# Substitutions in an antibody Fv against a fission yeast Arf-GAP domain

The target is the Arf-GAP domain of the uncharacterized *Schizosaccharomyces pombe* protein C824.09c. Its site combines a helical surface, the loop that follows it and a patch near the domain's amino terminus. The binder is an antibody Fv.

Target sequence: ALVLKSLLREPYNKVCADCKRNEQPRWASWNLGVFICIRCSGVHRSLGVHVSRVKSVDLDSWTDEQTENMTRWGNERANLYWEAKLAGGHVPSDSKIATFIKTKYEFKKWVLYPEIPSPE

Starting design: VH: EVQLVQSGAEVKKPGSSVKVSCKASGGSFSNLALSWVRQAPGQGLEWMGGIIPLVRKINYAQKFQGRVTITADESTSTAYMELSSLRSEDTAVYYCARIRSKSDGALDSWGQGTLVTVSS VL: NFMLTQPHSVSESPGKTVTISCTRSSGSIGDNFVYWYQQRPGSAPTTVIYRNSDRPSGVPDRFSGSIDSSSNSASLTISGLKTEDEADYYCQSGDDIDDGEVFGGGTKLTVL

A model of the two together, with the target as the first chain:
């Protein structure tokens, strides 16, 4: 809990990884290493656990592994990978956010290479 | 804060090449996204290309495709931009700049600039 | 591929307010964040607005940014003009087609 709150103070994590607009996200996809707003978290849940595993920062218990993965990734490193072929500062419209998230993580449209880099 | 220090001014003949370096300090080089921007005397800013070392992404503005090569050396925390087949129109100040984040594409740290003069 | 069009120059007296426009030629101004840079002669640019309207630390609140979907444009507004605000100003946004960066042509602000 304290580690997650510390991570949320870092500038990269203060804005939802997907919609780019909603500030101070309180949800996460712990396998993808991203902090996301409640609305985007709902879309992530619809993708299935083989793609995205959603938890609340505030309401769920976290294992050390899940917390460490958020530390290793975070929104910037994750988006350098997932949005590699997308211009920096791309802002999906509200009407297209569900399609955007599915295209990003399920179809991997903007990944340059399929190998997920080690975040070291 | 990330600081970017560029190589010194160069005077070149038409038809030759120039390679400008950009050394980064104060951050993790592997997590940087860097942009190259030039400015001819009395003119505006012009994007040339960029690099994201983590995912091995390199892209070029169409105008410079075939003449520009952008590389990085992680062991020295240095990025390079090489422009070949120089013409007098390539006389400009060349900047490297850090892209703030993938979610926010602002160029928030700029090198001091490298003047390249192409004259016969 | 789109262009960002700015006025070539604007001028205004100290203490007054100026607005510099940045009009996107195709696609929506809302598709990518707009950034604003200030450049003084002989110096590298510095960011004064990011994410359409946010200010970096150290930039006074008399600098503000906005976007307007009906005119497909962004604006930089500087209130309480000071002589130190005299500079060139550039808008910039991302181009999703080639993953590139597009700069406006720049606006010279003169404070008389």
């Amino acid at each position: 809990a304290l580690v997650l709150k510390s991570l949320l103070r870092e500038p990269y994590n203060k804005v939802c990884a997907d919609c780019k607009r909603n500030e101070q996200p309180r949800w996460a996809s712990w396998n993808l290493g991203v902090f996301i707003c409640i609305r985007c978290s709902g879309v992530h849940r619809s993708l299935g656990v083989h793609v995205s595993r959603v938890k609340s920062v505030d309401l769920d218990s976290w294992t050390d592994e899940q917390t460490e993965n958020m530390t290793r990734w975070g929104n910037e490193r994750a988006n350098l990978y997932w949005e590699a072929k997308l211009a920096g500062g791309h802002v999906p419209s509200d009407s297209k956010i569900a399609t955007f998230i599915k295209t990003k993580y399920e179809f991997k449209k903007w990944v340059l290479y399929p190998e997920i880099p080690s975040p070291e | 804060e990330v600081q970017l220090v560029q190589s010194g001014a160069e005077v070149k003949k038409p038809g030759s090449s120039v390679k400008v370096s950009c050394k980064a300090s104060g951050g993790s080089f592997s997590n940087l996204a860097l942009s190259w921007v030039r400015q001819a005397p009395g003119q505006g800013l012009e994007w040339m290309g960029g690099i994201i070392p983590l995912v091995r992404k390199i892209n070029y503005a169409q105008k410079f495709q075939g003449r520009v090569t952008i590389t990085a050396d992680e062991s020295t925390s240095t990025a390079y931009m090489e422009l070949s087949s120089l013409r007098s129109e390539d006389t400009a100040v060349y900047y490297c700049a850090r892209i703030r984040s993938k979610s926010d594409g602002a160029l928030d740290s700029w090198g001091q600039g490298t003047l390249v003069t192409v004259s016969s | 591929n789109f262009m960002l069009t700015q006025p070539h120059s604007v001028s205004e007296s100290p203490g007054k307010t100026v607005t510099i426009s940045c009009t996107r030629s195709s696609g929506s101004i809302g598709d990518n964040f707009v950034y604003w840079y200030q450049q003084r002669p002989g110096s590298a640019p510095t960011t004064v607005i990011y994410r359409n309207s946010d200010r970096p630390s150290g930039v006074p609140d008399r600098f503000s940014g906005s976007i307007d979907s009906s005119s497909n444009s962004a604006s930089l507004t500087i209130s309480g003009l000071k002589t130190e605000d005299e500079a060139d100003y550039y808008c910039q946004s991302g181009d999703d087609i080639d993953d590139g960066e597009v700069f406006g042509g720049g606006t010279k602000l003169t404070v008389l």

Numbering is sequential along each chain. Binder residues are marked heavy or light, and unmarked residues belong to the target. The site's helical surface includes Glu76, Arg77, Asn79, Leu80 and Glu83, the loop runs from Ala84 to Val91, and the amino-terminal patch includes Tyr12, Val15 and Lys20. All structures and binding outcomes here are computational estimates, and none has been measured. Each variant is built on and compared with the working design, the best one so far.

## 1. Light Arg51

The substitution is light arginine 51 to valine, in CDR-L2. The arginine rests against Val15 and hydrogen-bonds to the Lys20 backbone.

This is expected to reduce affinity greatly, so the starting design stays. The Fv can no longer be placed reliably on the target. Valine is short and has no side-chain donor, so it probably cannot keep the hold on this patch.

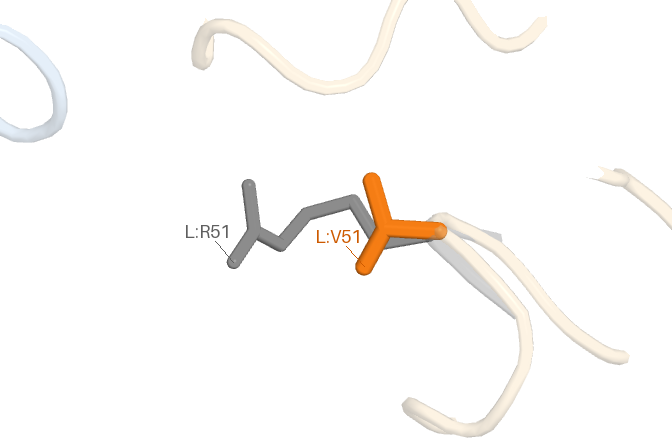
Light arginine 51 (gray) to valine (orange), with the old binder overlaid on the new model; target residues, blue in other close-ups, are too distant to draw. Only one of the repeated predictions is pictured each time, with dashes for its possible hydrogen bonds; the discussion ignores those that don't recur across predictions.

## 2. Heavy Lys57 and Arg98

This variant pairs heavy lysine 57 to isoleucine with heavy arginine 98 to isoleucine. The lysine, in CDR-H2, contacts Ala84 and Leu112 and hydrogen-bonds to the Ala84 backbone. The arginine, in CDR-H3, bonds to Tyr12.

A large reduction in affinity is expected, and neither is kept. The Fv sits differently, with heavy Ile57 against Tyr81, Tyr113 and Glu115 and heavy Ile98 lacking a consistent partner. Losing these polar attachments may allow the shift.

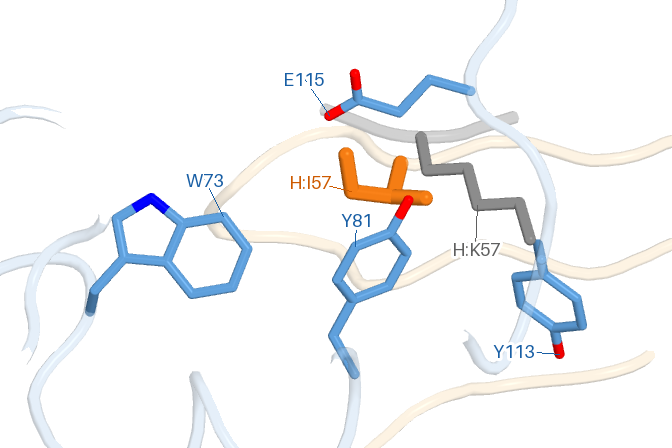
Heavy lysine 57 to isoleucine, overlaid, with target Trp73, Tyr81, Tyr113 and Glu115.

## 3. Heavy Asn31 and Arg100

Heavy asparagine 31 to glutamate comes with heavy arginine 100 to valine. The asparagine, in CDR-H1, hydrogen-bonds to Arg77, while the arginine only grazes Tyr12.

The pair is expected to reduce affinity sharply and is dropped. No dependable model of the complex emerges. Glutamate might seem a natural partner for Arg77, but its effect cannot be separated from the valine's.

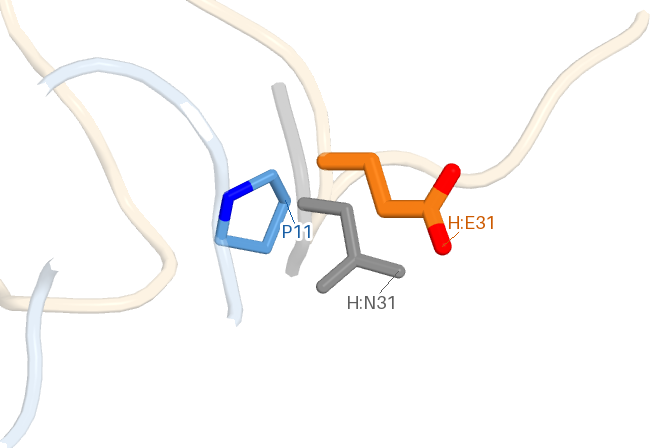
Heavy asparagine 31 to glutamate, overlaid, with target Pro11.

## 4. Heavy Asp104 and light Glu101

The substitutions are heavy aspartate 104 to glycine and light glutamate 101 to tyrosine. The aspartate brushes Gly89, and the glutamate, in CDR-L3, has no regular target partner.

Affinity is expected to fall steeply, and both are discarded. The Fv's placement becomes uncertain. The old contacts do not explain this, though glycine could loosen CDR-H3.

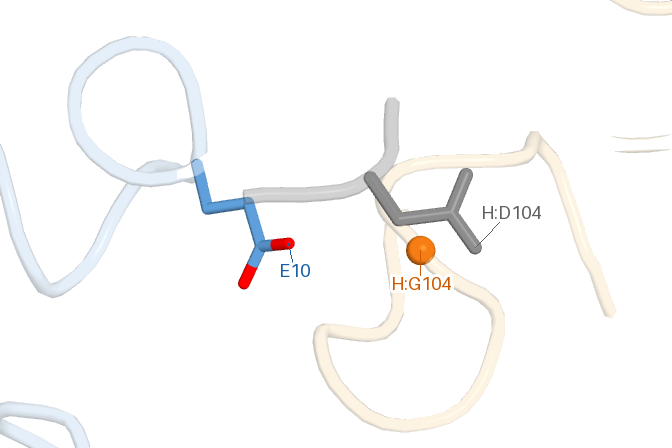
Heavy aspartate 104 to glycine, overlaid, with target Glu10.

## 5. Heavy Leu32 and light Asn32

Heavy leucine 32 to phenylalanine accompanies light asparagine 32 to phenylalanine. The leucine has no lasting target contact, while the asparagine, in CDR-L1, skims the loop from Ala87 to Val91.

Together they are expected to reduce affinity greatly, so the working design stands. There is no trustworthy bound arrangement to inspect. Either ring might crowd its surroundings, within the Fv or against the target loop.

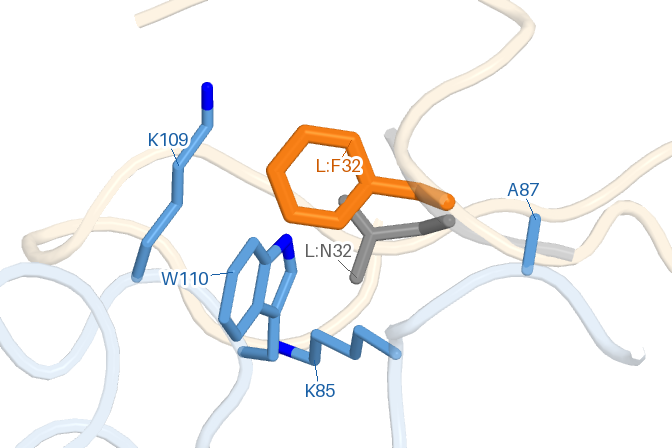
Light asparagine 32 to phenylalanine, overlaid, with target Lys85, Ala87, Lys109 and Trp110.

## 6. Heavy Lys57 and light Glu101

This variant combines heavy lysine 57 to tyrosine with light glutamate 101 to glutamine. The lysine touches Leu112 and bonds to the Ala84 backbone, and the glutamate has no stable contact.

The combination is expected to enhance affinity slightly and becomes the working design. Heavy Tyr57 lies against Ala84, Lys85 and Leu112, and light Gln101 hydrogen-bonds to the Gly88 backbone. Heavy Lys102 now bonds to the Ala84 backbone. The ring's broad surface and the amide's donor group, which glutamate lacks, may both contribute.

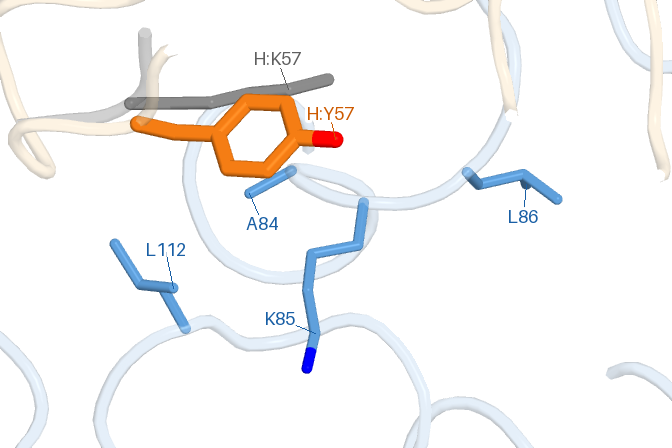
Heavy lysine 57 to tyrosine, with target Ala84, Lys85, Leu86 and Leu112.

## 7. Light Asn32 and Gln101

Light asparagine 32 to phenylalanine now comes with light glutamine 101 to tryptophan. The asparagine skirts the target loop, and the glutamine bonds to its backbone at Gly88.

Expected affinity drops sharply, and the variant is set aside. Light Phe32 meets Gly89 and His90, but light Trp101 finds no consistent partner, and light Asp31 and light Asp96 lose their hydrogen bonds to His90. Added bulk seems to disturb the polar contacts along this loop.

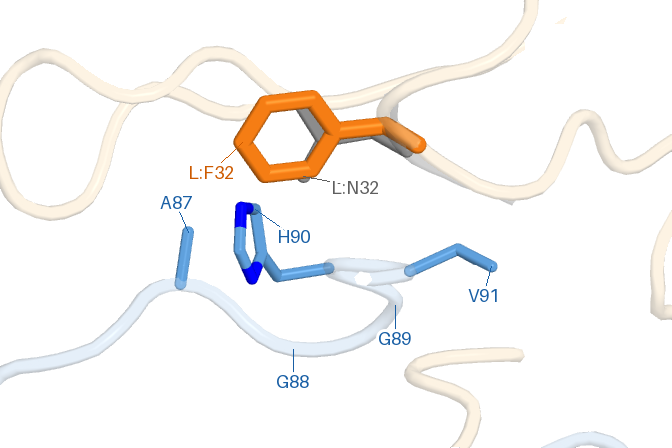
Light asparagine 32 to phenylalanine, with target Ala87 through Val91.

## 8. Heavy Asn31 and Tyr57

The substitutions are heavy asparagine 31 to tyrosine and heavy tyrosine 57 to glutamine. The asparagine bonds to Arg77, and the outgoing tyrosine covers Ala84, Lys85 and Leu112.

Affinity is expected to stay about the same, and the working design is retained. Heavy Tyr31 bonds to Glu76 and touches Leu80, while heavy Gln57 only just reaches Ala84. Heavy Arg56 gains a bond to Tyr113 as heavy Ile52 and heavy Leu54 leave Leu80. Gains and losses plausibly cancel.

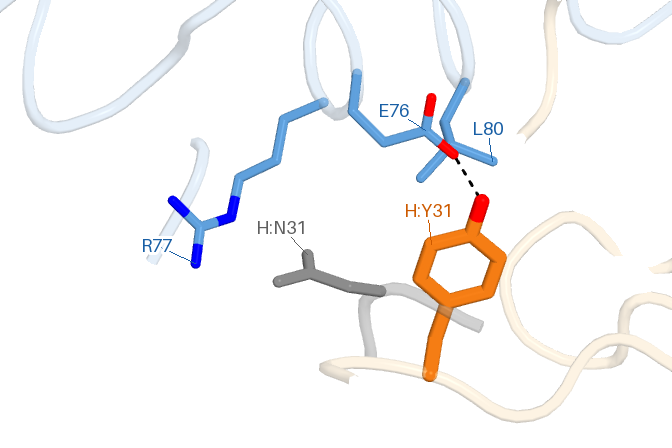
Heavy asparagine 31 to tyrosine, with target Glu76, Arg77 and Leu80.

## 9. Heavy Leu34 and light Gln101

Heavy leucine 34 to isoleucine is paired with light glutamine 101 to threonine. Only the glutamine has a consistent target contact, its bond to the Gly88 backbone.

This is expected to reduce affinity and is not kept. Neither new residue engages the target. Heavy Arg100 replaces heavy Arg98 in bonding to Tyr12, and light Asp96 loses its bond to His90. Threonine is probably too short to reach Gly88, though the isoleucine may also matter.

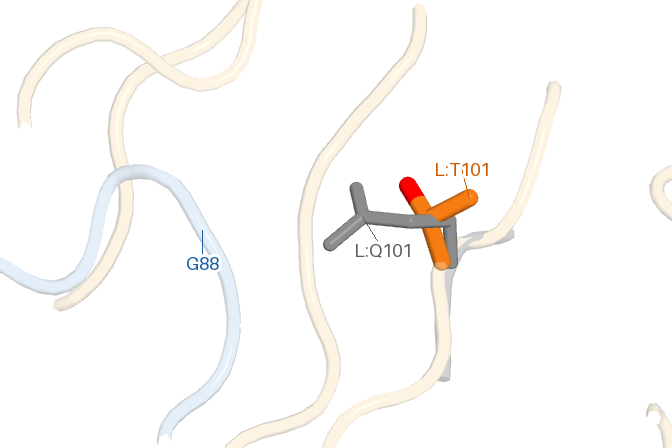
Light glutamine 101 to threonine, with target Gly88.

## 10. Heavy Tyr57 and light Asp99

Heavy tyrosine 57 to phenylalanine joins light aspartate 99 to glutamate. The tyrosine contacts Ala84, Lys85 and Leu112, and the aspartate, in CDR-L3, contacts Lys85 and Ala87.

Reduced affinity is expected, so neither goes forward. Heavy Phe57 keeps Lys85 and Leu112 but loses Ala84, while light Glu99 trades Ala87 for Leu86. The missing hydroxyl or the longer acid may alter the fit, and light Asp54 now sits near the similarly charged Glu23.

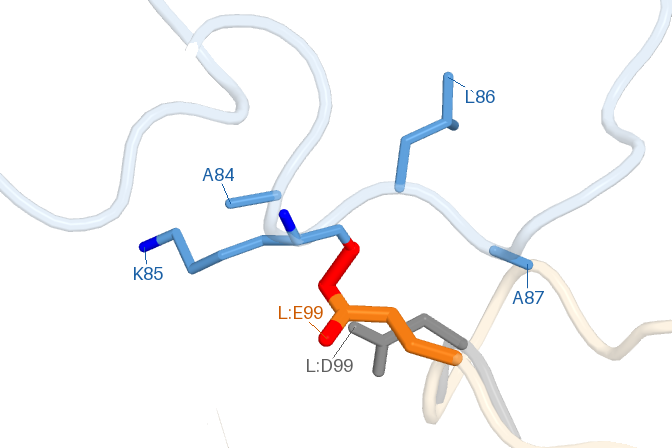
Light aspartate 99 to glutamate, with target Ala84 through Ala87.

## 11. Heavy Gly105

The substitution is heavy glycine 105 to histidine, in CDR-H3, where the glycine makes only glancing contact with Gly88 and Gly89.

It is expected to reduce affinity, and the glycine stays. The histidine rests on Gly88, but heavy Asn31 loses its bond to Arg77 and heavy Ile52 leaves Leu80. Accommodating a ring here may shift the heavy chain along the helical surface.

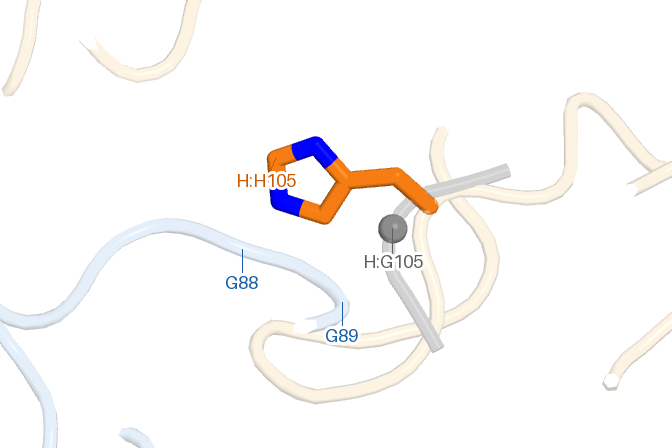
Heavy glycine 105 to histidine, with target Gly88 and Gly89.

## 12. Heavy Arg98

Heavy arginine 98 to tyrosine replaces a side chain that hydrogen-bonds to Tyr12.

A large loss of affinity is expected, and the arginine is retained. The complex cannot be modelled with confidence. As variant 2 also suggests, arginine may matter here, through its bond or by supporting the base of CDR-H3.

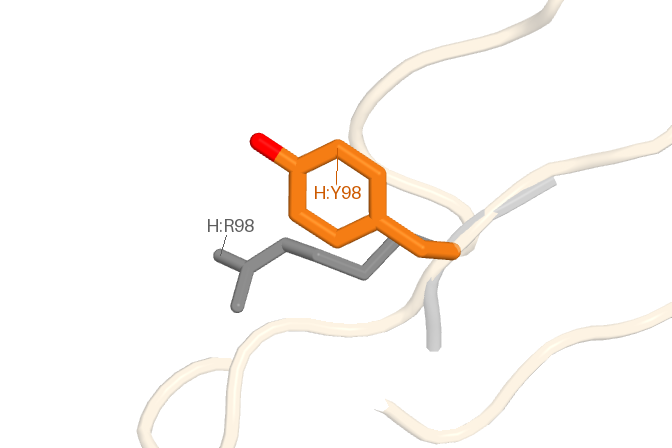
Heavy arginine 98 to tyrosine, overlaid, with no target residue near enough to draw.

## 13. Heavy Ser101 and light Asn32

This variant carries heavy serine 101 to tryptophan and light asparagine 32 to glutamate. The serine sits against Tyr12, and the asparagine lightly touches Ala87 through Val91.

The pair is expected to reduce affinity severely and is discarded. No reliable placement results, leaving the cause open. Tryptophan may be too large beside Tyr12, or glutamate poorly matched to the loop's backbone carbonyls.

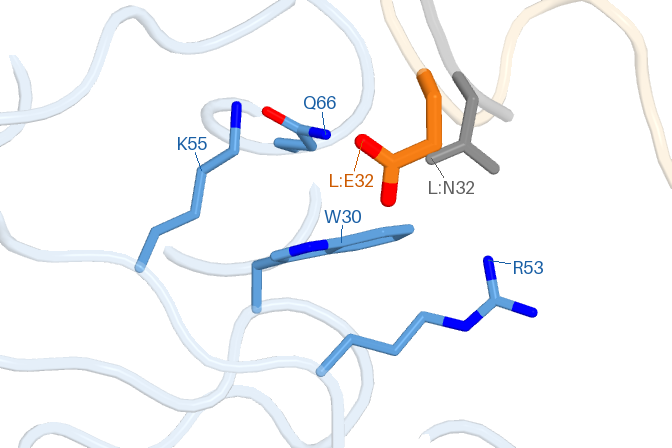
Light asparagine 32 to glutamate, overlaid, with target Trp30, Arg53, Lys55 and Gln66.

## 14. Heavy Ile52

The substitution is heavy isoleucine 52 to tyrosine, in CDR-H2. The isoleucine contacts Leu80 and Ala84.

This is expected to enhance affinity, and it enters the working design. The tyrosine lies on Leu80, and heavy Val55 moves from Tyr81 to Leu80 as well. Light Asp99 gains Leu86, while heavy Ser103 loses its bond to Asn79. Fuller burial of hydrophobic Leu80 is a plausible reason for the gain.

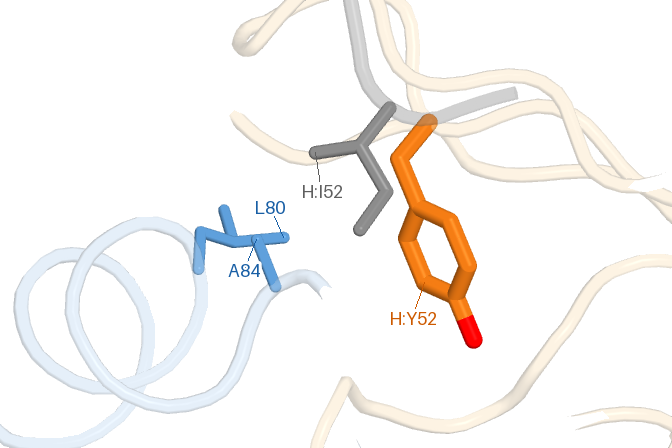
Heavy isoleucine 52 to tyrosine, with target Leu80 and Ala84.

## 15. Heavy Lys102 and light Asn32

Heavy lysine 102 to arginine comes with light asparagine 32 to tyrosine. The lysine lies along Asn79, Leu80, Glu83 and Ala84 and bonds to the backbones of Glu83, Ala84 and Leu86. The asparagine now touches Gly89 and bonds to the His90 backbone.

Affinity is expected to decline, and both are dropped. Heavy Arg102 keeps the hydrogen bonds but loses close packing with Glu83 and Ala84. Light Tyr32 touches Ala87, Gly89 and His90 without the backbone bond, and light Asp31 and light Asp96 lose their bonds to His90. Either larger residue may fit less snugly.

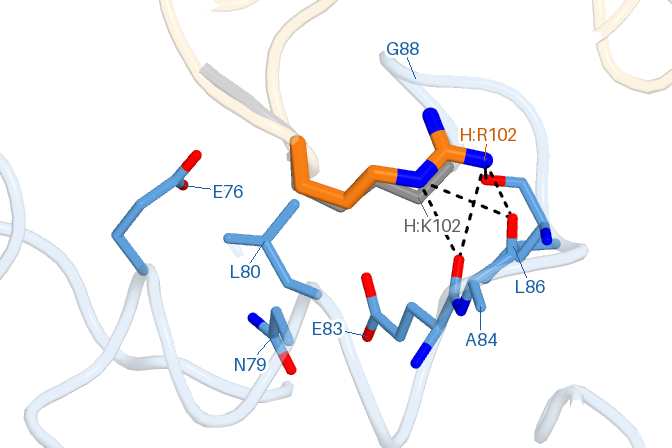
Heavy lysine 102 to arginine, with target Glu76, Asn79, Leu80, Glu83, Ala84, Leu86 and Gly88.

## 16. Heavy Tyr57

Heavy tyrosine 57 to lysine puts the starting residue back where the ring contacts Ala84, Lys85 and Leu112.

The reversal is expected to reduce affinity, so tyrosine stays. Heavy Lys57 bonds to the Ala84 backbone but misses Lys85 and Leu112, and heavy Lys102 loses its hold on Ala84. New hydrogen bonds elsewhere apparently do not compensate. This lone substitution supports tyrosine over lysine here, probably for its wider coverage.

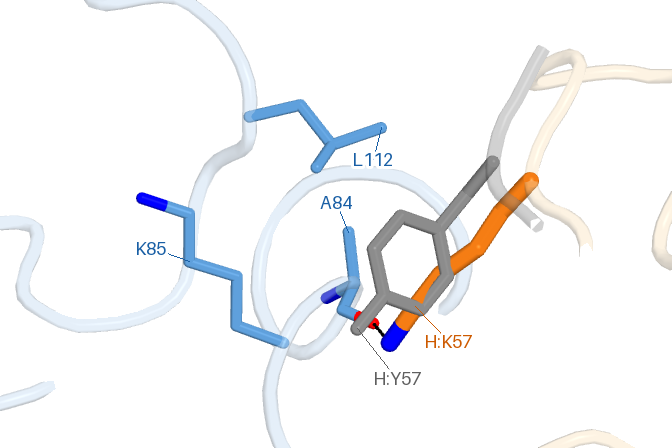
Heavy tyrosine 57 to lysine, with target Ala84, Lys85 and Leu112.

## 17. Heavy Gly105 and Ala106

The substitutions are heavy glycine 105 to alanine and heavy alanine 106 to serine. The glycine grazes Gly88 and Gly89, and the outgoing alanine has no persistent target contact.

A slight enhancement of affinity is expected, and both are carried forward. Heavy Ala105 settles against Gly88, heavy Ser106 has no regular partner, and heavy Ser103 regains its bond to Asn79. A methyl group may fit where histidine is too bulky, although the serine could help indirectly.

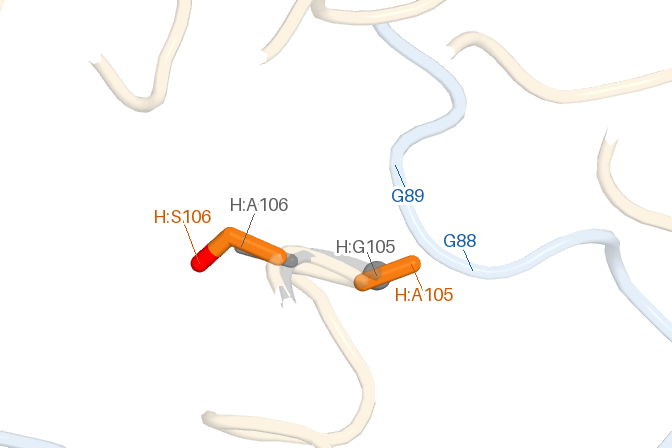
Heavy glycine 105 to alanine and heavy alanine 106 to serine, with target Gly88 and Gly89.

## 18. Heavy Arg100 and light Asp31

Heavy arginine 100 to isoleucine accompanies light aspartate 31 to alanine. The arginine brushes Tyr12, and the aspartate bonds through its own backbone to His90 and Val91.

Together they are expected to reduce affinity, and neither is adopted. The new residues keep these contacts. Light Asn32 loses its bond to His90, but other bonds form, so the contacts do not clearly explain the result.

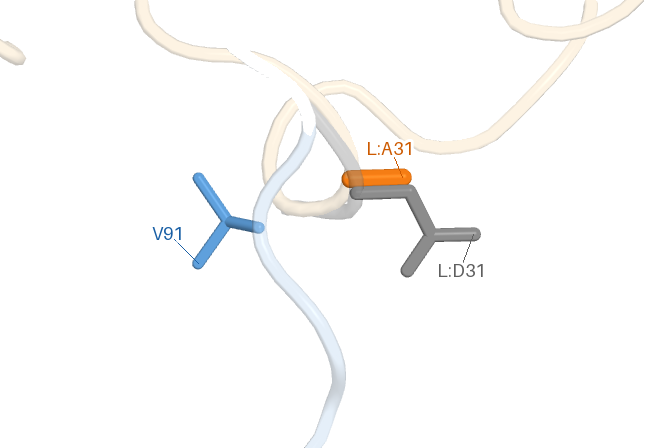
Light aspartate 31 to alanine, with target Val91.

## The resulting design

Variant 17 is the best overall. Its interface is modelled with confidence, and it is expected to enhance affinity greatly over the start. It carries heavy isoleucine 52 to tyrosine, heavy lysine 57 to tyrosine, heavy glycine 105 to alanine, heavy alanine 106 to serine and light glutamate 101 to glutamine.

Final design: VH: EVQLVQSGAEVKKPGSSVKVSCKASGGSFSNLALSWVRQAPGQGLEWMGGIYPLVRYINYAQKFQGRVTITADESTSTAYMELSSLRSEDTAVYYCARIRSKSDASLDSWGQGTLVTVSS VL: NFMLTQPHSVSESPGKTVTISCTRSSGSIGDNFVYWYQQRPGSAPTTVIYRNSDRPSGVPDRFSGSIDSSSNSASLTISGLKTEDEADYYCQSGDDIDDGQVFGGGTKLTVL

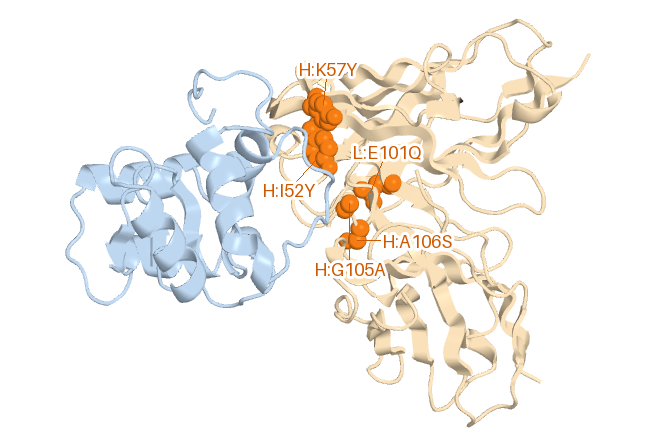
The whole final complex, with the target pale blue, the binder pale orange and side chains that differ from the start as orange spheres.

## What this target wants from a binder

The predictions favor aromatic cover from CDR-H2: heavy Tyr52 on Leu80, alongside heavy Leu54 and heavy Val55, and heavy Tyr57 over Lys85 and Leu112.

They also favor polar side chains that reach the target's backbone. Heavy Lys102 bonds to it at Glu83, Ala84 and Leu86, light Gln101 at Gly88, light Asn32 at His90 and light Arg51 at Lys20. Light Asp31, light Phe33 and light Asp96 complete the hold on Gly89 through Val91. Small residues appear to suit the close approach of CDR-H3, with heavy Ser101 at Tyr12, heavy Ser103 at Asn79 and heavy Ala105 at Gly88.

Single substitutions argue against valine at light 51, lysine at heavy 57, histidine at heavy 105 and tyrosine at heavy 98, even though heavy Arg98 has no regular target contact in the final model. Less certainly, because the evidence comes from pairs, the predictions disfavor rings or an acid at light 32, rings or a short side chain at light 101, and hydrophobic replacements for heavy Arg100.